# A nanobody interface with bacterial riboflavin synthase

## The starting complex

The starting design was a nanobody (VHH) modelled against bacterial riboflavin synthase, lying across a surface made largely of β-strands. All structures and binding effects described here were predicted by computation, and none was measured in the laboratory.

Target sequence: MDKIFTGVVQGTALILKIEENNDHLIHIVQFPEELLTGLAIGDSVSYNGCCLTVAAIDNSHVGFYLFTDTLLKTALGRLAAGDKVNIERVAA

Starting nanobody: QVQLQESGGGLVQPGGSLRLSCIASGRTLDDSIMGWFRQVPGKERTFVSGIGLASGDTYYVNSVKGRFTISRDRAKNTVYLQMNSLKPEDTAVYYCAAMQISLASHYWGQGTQVTVSS

Structure prediction before any mutation:
């Protein structure tokens, strides 16, 4: 029986917008097409080395929640719109 | 401004069922993803299930597939989570959430406690 190989897809994505709530952030991020294929809401991705869950997808725009614990333990809170982030995930 | 209000939590025995509701008030959410996250004390909120309000597409974390069903009633601006075959590990505060990418906006409810106790 042939093995099925699952690859890791990686690349950079562009932060389009950051919105702040009292206790967390939302990032709207533009993904290149190779990172979008097979991506679903609820999937986990590596986001500058931190595991985040895809909360929304609209065409090439992907939304993430960044909760307080994540912001306290990482440098993600220093990111701004216009910054690029490294994305890594399992390919479909 | 959108406000989300959850209801339907409670105490249930293992194997039991609960139905959570989340009503949204305020502006139209047609391009939004609505859904549910849950939080165990001392940990971050984690994704449970989501539904595209326009598309009707549904999404589930693997641990709840086949047991939980998300649905929507667009006329009532309401999302439902039917939770069947509940297990003690489903015990958490369940938060309704909405994210509208076009406006870079998001909203949370206040949370509803679900406790599954043997």
């Amino acid at each position: 029986m042939d093995k099925i190989f699952t690859g890791v897809v990686q690349g950079t994505a562009l932060i389009l917008k950051i919105e702040e709530n009292n206790d967390h952030l939302i990032h709207i991020v533009q993904f290149p097409e190779e990172l979008l294929t097979g991506l679903a809401i609820g999937d986990s991705v590596s986001y500058n080395g931190c595991c985040l869950t895809v909360a929304a997808i609209d065409n090439s725009h992907v939304g993430f929640y960044l909760f307080t614990d994540t912001l306290l333990k990482t440098a993600l809170g220093r990111l701004a719109a216009g910054d690029k982030v490294n994305i890594e995930r399992v390919a479909a | 401004q959108v406000q989300l209000q959850e209801s339907g939590g409670g105490l249930v025995q293992p194997g039991g069922s609960l139905r959570l509701s989340c009503i949204a008030s305020g502006r139209t959410l047609d391009d939004s993803i609505m859904g549910w996250f849950r939080q165990v004390p001392g940990k971050e909120r984690t994704f449970v299930s989501g539904i595209g309000l326009a598309s009707g597409d549904t999404y589930y974390v693997n641990s709840v597939k086949g047991r939980f069903t998300i649905s929507r009633d667009r006329a009532k601006n309401t999302v439902y989570l039917q939770m069947n075959s509940l297990k003690p590990e489903d015990t958490a505060v369940y938060y309704c959430a909405a994210m509208q990418i076009s406006l870079a906006s998001h909203y949370w409810g206040q949370g509803t406690q679900v406790t599954v106790s043997s």

Residues are numbered sequentially along each chain, not by an antibody scheme. In CDR3, Met99, Ile101, Ala104 and His106 rested on the target's strands, while Ile33 of CDR1, Tyr59 of CDR2 and framework Phe47 gathered around the target's loop residue Ile41. Framework Phe37, Arg45 and Trp108 covered the target's Tyr65 and Phe67 between them, and Glu44 hydrogen-bonded to target Thr70. At each step, a script made one substitution in the best design so far.

## CDR2 and the CDR3 backbone

The first step, Thr58Ala, changed a CDR2 residue that had no persistent contact with the target. The calculation favored it, and it was kept. Alanine made no steady contact either, so the interface does not explain the gain.

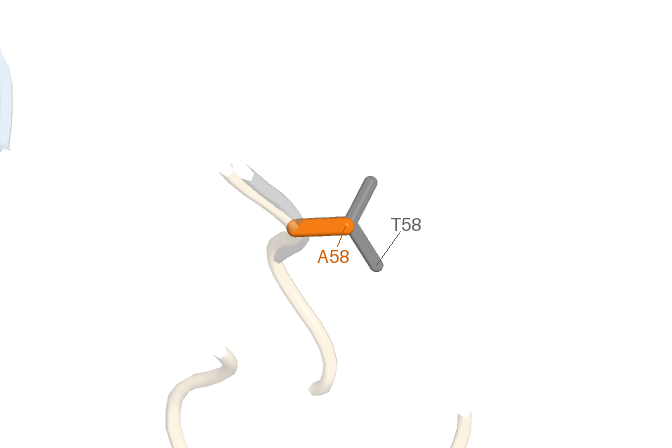
Thr58Ala, with no target residue near enough to draw; in the close-ups, old side chains are gray, new ones orange and target residues blue. Throughout, dashed lines are the polar contacts of just the one model drawn; a bond that most other predictions lack is treated as absent in the text.

Ser105Gly removed the side chain of a CDR3 residue whose backbone hydrogen-bonded to target Glu19. Predicted affinity was far lower, and serine stayed. The hydrogen bond disappeared, and the neighboring His106 stopped packing on the target's His24 and Tyr65, although contacts formed elsewhere. Glycine's flexibility may have loosened this stretch of the loop.

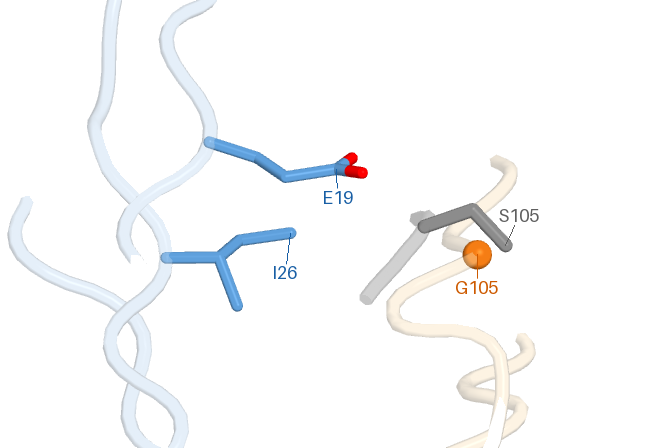
Ser105Gly with target Glu19 and Ile26.

Gly52Lys placed a long side chain at a CDR2 position that had lacked stable target contacts. This substitution was expected to enhance affinity and was carried forward. Lys52 packed on target Ile41, probably through its hydrocarbon stem, which seems to have outweighed some lost packing by the binder's Met99 and His106.

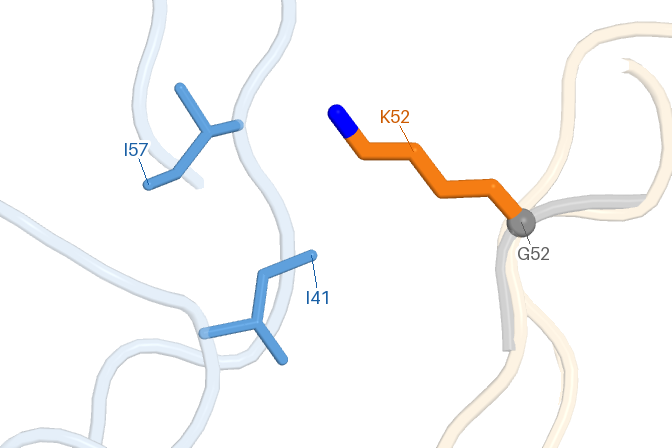
Gly52Lys with target Ile41 and Ile57.

Tyr59Met replaced the CDR2 aromatic ring that lay against the same Ile41. The variant ranked far lower and was discarded. No reliable binding arrangement was predicted, suggesting that a flexible hydrophobic chain could not stand in for tyrosine.

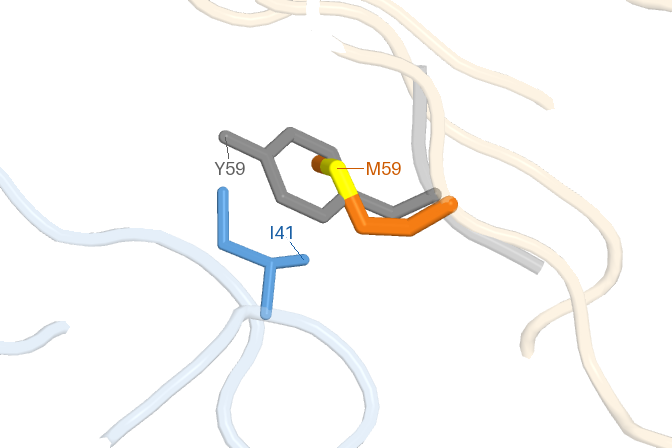
Tyr59Met with target Ile41.

## CDR3 on the target's strands

Ala98Thr altered a CDR3 residue that hydrogen-bonded through its backbone to target Tyr65. Predicted affinity was essentially unchanged, and alanine was retained. Threonine preserved the bond, as might be expected of a main-chain interaction. The binder's His106 regained its packing on target His24, while its Asp31 came near the like-charged target Asp58.

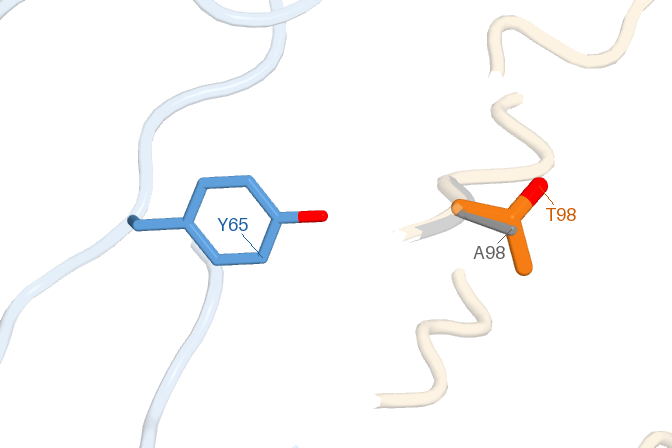
Ala98Thr with target Tyr65.

Ser105Phe introduced a large ring where serine now only grazed target Ile26. The calculation strongly disfavored it, so it was dropped. Phenylalanine found no lasting partner, and the binder's Phe37 and Met99 lost contact with target Phe67 and Gly63, respectively. The rigid bulk may have disturbed how the nanobody sat.

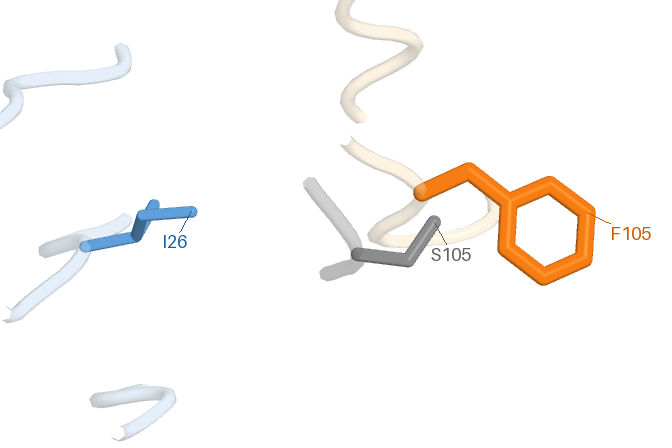
Ser105Phe with target Ile26.

Ile101Phe enlarged the CDR3 side chain nestled among the target's Ile28, Ala56, Ile57, Asp58, His61 and Val62. The modelled interaction became much weaker, and isoleucine remained. The ring reached most of the same residues but missed Val62, while the binder's Met99 came away from target Ala56 and Gly63, and its Phe37 from target Phe67. The site appeared to suit a compact, branched side chain better than a flat ring.

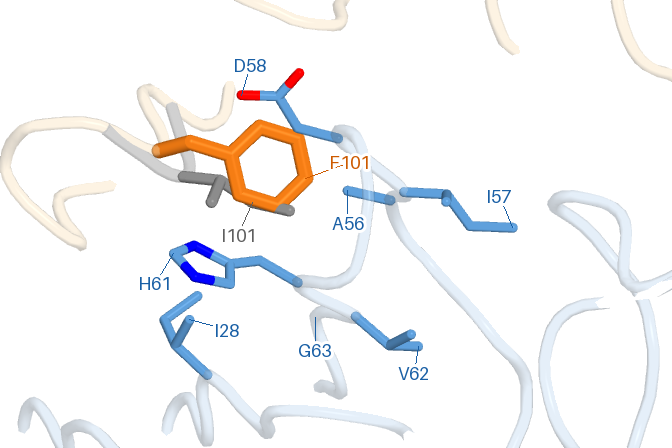
Ile101Phe with target Ile28, Ala56, Ile57, Asp58 and His61 to Gly63.

Ala104Ile added bulk to a CDR3 residue that rested on target Lys17. It was expected to reduce affinity and was not kept. Isoleucine additionally reached target Ile28, but the binder's Met99 lost Gly63 of the target, so the added contact may have come at the expense of the loop's overall fit.

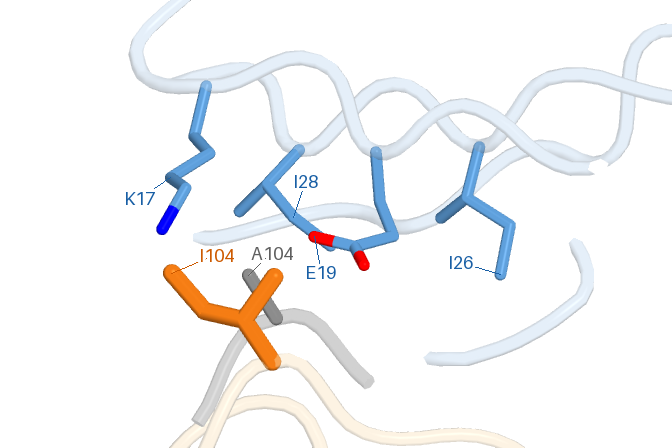
Ala104Ile with target Lys17, Glu19, Ile26 and Ile28.

## The Ile41 patch and the adjoining CDR3 contacts

Ile33Thr put a smaller, more polar residue at the CDR1 position that packed on the target's Ile41 and Ala56. The variant ranked higher and became the best design so far. Threonine, also β-branched, kept both contacts, while the binder's Trp108 lost its hydrogen bond to target His24. These changes offer no clear reason for the improvement.

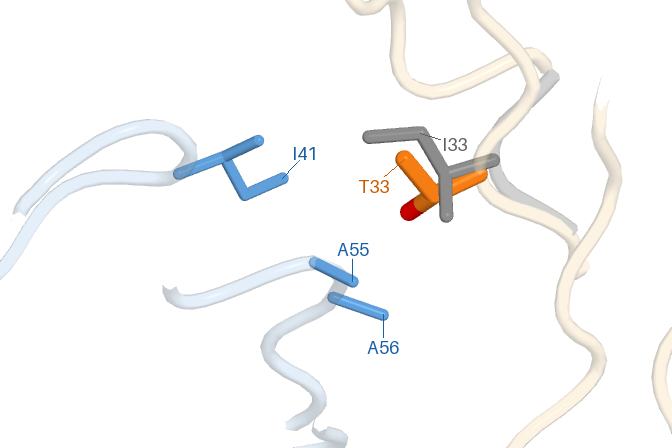
Ile33Thr with target Ile41, Ala55 and Ala56.

Ser105Lys exchanged the serine that brushed target Ile26 for a long, positively charged residue. The ranking hardly moved, and serine was retained. Lysine lay only lightly against the target's Glu19 and Ile26, and the binder's His106 gained a hydrogen bond to Glu19. Taken with glycine and phenylalanine, this suggests that the position tolerates polar side chains that can face solvent.

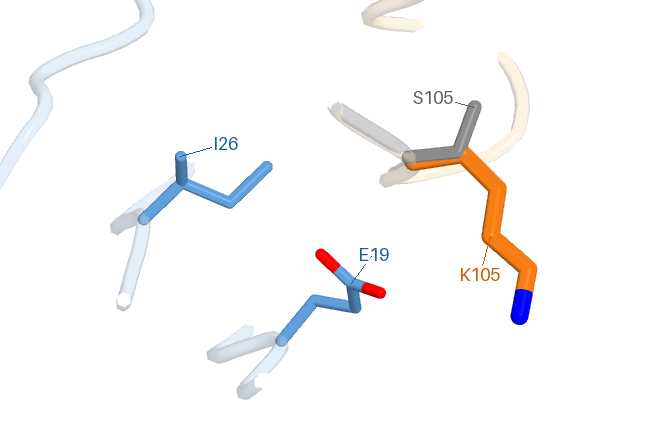
Ser105Lys with target Glu19 and Ile26.

Tyr59Leu replaced the CDR2 tyrosine, which by then touched target Ala40 as well as Ile41. Predicted affinity fell sharply, and the substitution was rejected. As with methionine, the complex could not be modelled with confidence. Hydrophobicity alone was apparently insufficient, although these variants do not distinguish a need for the ring from a need for its hydroxyl.

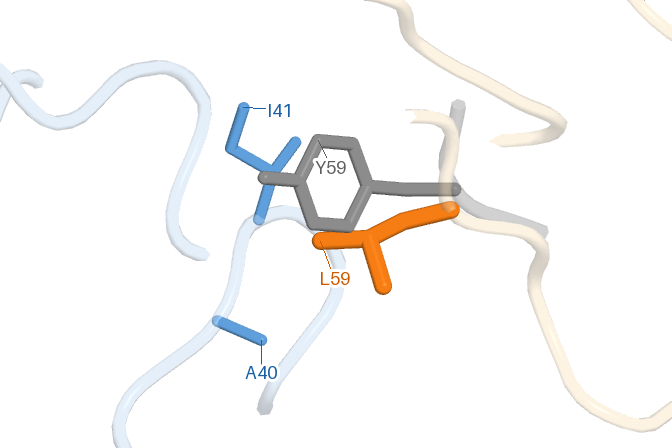
Tyr59Leu with target Ala40 and Ile41.

Lys52Arg changed a residue that packed on target Ile41 and now also hydrogen-bonded to the backbone of target Ile57. The calculation had no clear preference, so lysine stayed. Arginine reproduced both interactions, presumably because it too carries a hydrogen-bond donor on a long stem.

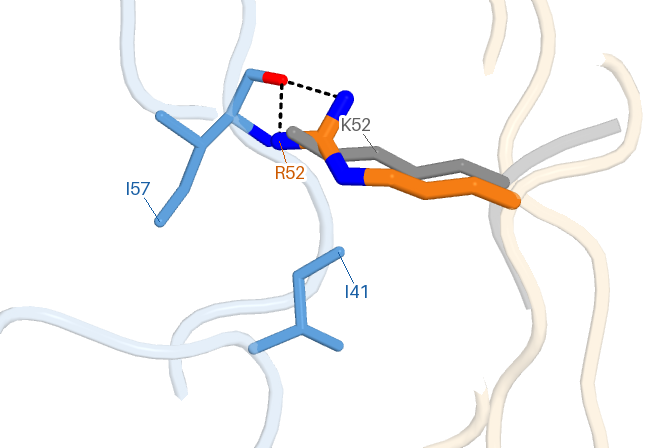
Lys52Arg with target Ile41 and Ile57.

## CDR3 between His24 and Ile57

Ile101Lys brought a charge into the site where isoleucine packed on the target's Ile28, Ala56 to Asp58, His61 and Val62. It ranked far lower and was set aside. No dependable pose emerged. Despite the nearby target Asp58, burying a charge among largely nonpolar groups was probably too costly.

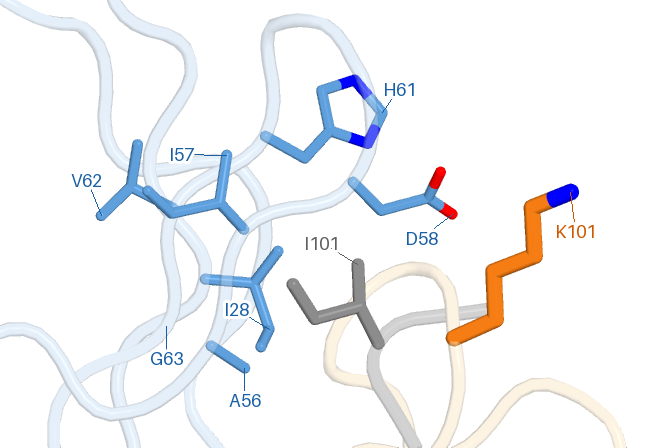
Ile101Lys laid onto the earlier design's pose, with target Ile28, Ala56, Ile57, Asp58 and His61 to Gly63.

His106Ser shortened a CDR3 residue that lay against the target's His24, Ile26 and Tyr65. The modelled interaction grew stronger, and the substitution was adopted. Serine hydrogen-bonded to His24 while still touching Ile26 and Tyr65. The binder's Arg45 formed a salt bridge with target Asp23, and its Met99 and Ala104 gained packing on target Ala55 and Ile28, respectively. The smaller side chain may have let the loop settle closer.

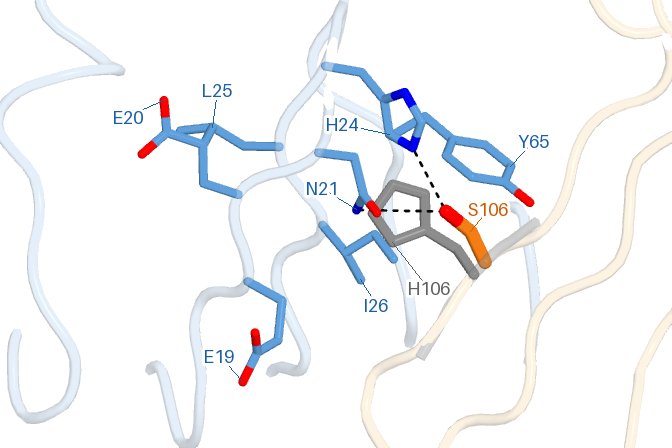
His106Ser with target Glu19 to Asn21, His24 to Ile26 and Tyr65.

Ala104Val enlarged the alanine that now contacted both Lys17 and Ile28 of the target. Predicted affinity stayed about level, and alanine was kept. Valine touched the same residues and added no new partner. Extra bulk thus seemed to offer nothing here, although valine and isoleucine were tried in different backgrounds.

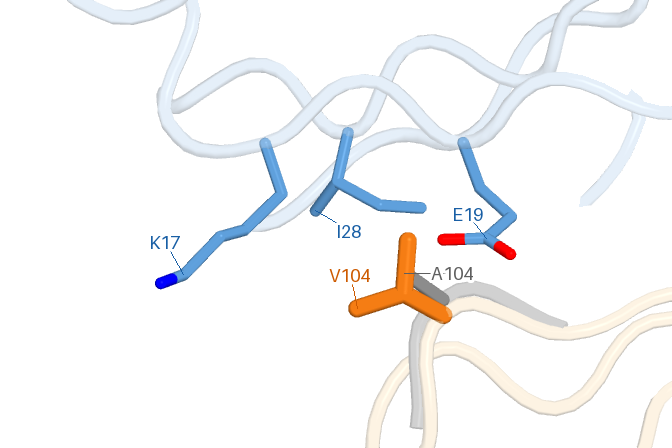
Ala104Val with target Lys17, Glu19 and Ile28.

Ile101Phe was then tried in the updated design, where isoleucine still occupied its site between the target's Ile28 and Ala56 to Val62. The calculation disfavored it, though less severely than before, and isoleucine was retained. This time the ring kept all of isoleucine's partners and added target Gly63. However, the binder's Ala98 lost its backbone bond to target Tyr65, and its Met99 lost target Ala55. In both backgrounds, accommodating the ring appeared to displace its neighbors.

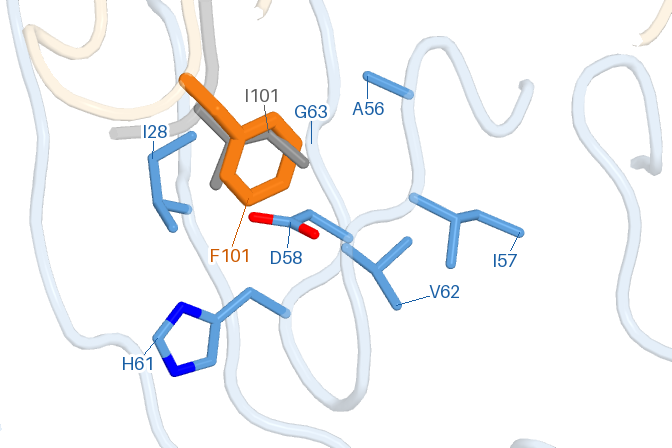
Ile101Phe in the updated design, with target Ile28, Ala56, Ile57, Asp58 and His61 to Gly63.

## What the target asks of a binder

The best design overall carried Ile33Thr+Gly52Lys+Thr58Ala+His106Ser. It ranked far higher than the starting nanobody, and its interface was predicted with confidence.

Final nanobody: QVQLQESGGGLVQPGGSLRLSCIASGRTLDDSTMGWFRQVPGKERTFVSGIKLASGDAYYVNSVKGRFTISRDRAKNTVYLQMNSLKPEDTAVYYCAAMQISLASSYWGQGTQVTVSS

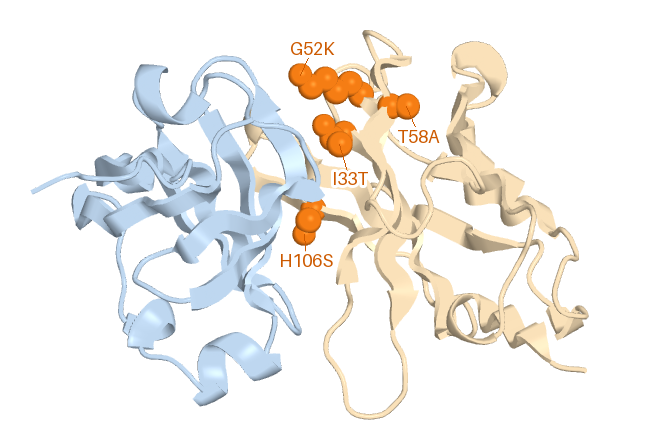
The whole final complex, with the target pale blue, the binder pale orange and side chains that differ from the start shown as orange spheres.

The predictions favor two anchors on the binder: a compact, branched hydrophobic residue, isoleucine, at 101 beside target Ile28 and Ala56, and tyrosine at 59 against target Ala40 and Ile41. Around these, they favor lysine or arginine at 52 to reach target Ile41 and the Ile57 backbone, threonine at 33, and a small hydrogen-bonding residue at 106 facing target His24. Alanine was preferred at 58 without an evident contact. The binder's Met99, Phe37, Phe47 and Trp108 supplied further packing, much of it on target Tyr65 and Phe67, but were never varied.

The calculations allow alanine or threonine at binder position 98, alanine or valine at 104, and serine or lysine at 105. They argue against a ring or a positive charge at 101, aliphatic replacements at 59, isoleucine at 104, and glycine or phenylalanine at 105. Across CDR3, they favor side chains that leave the existing packing and backbone hydrogen bonds intact over larger ones that add a contact but unseat a neighbor.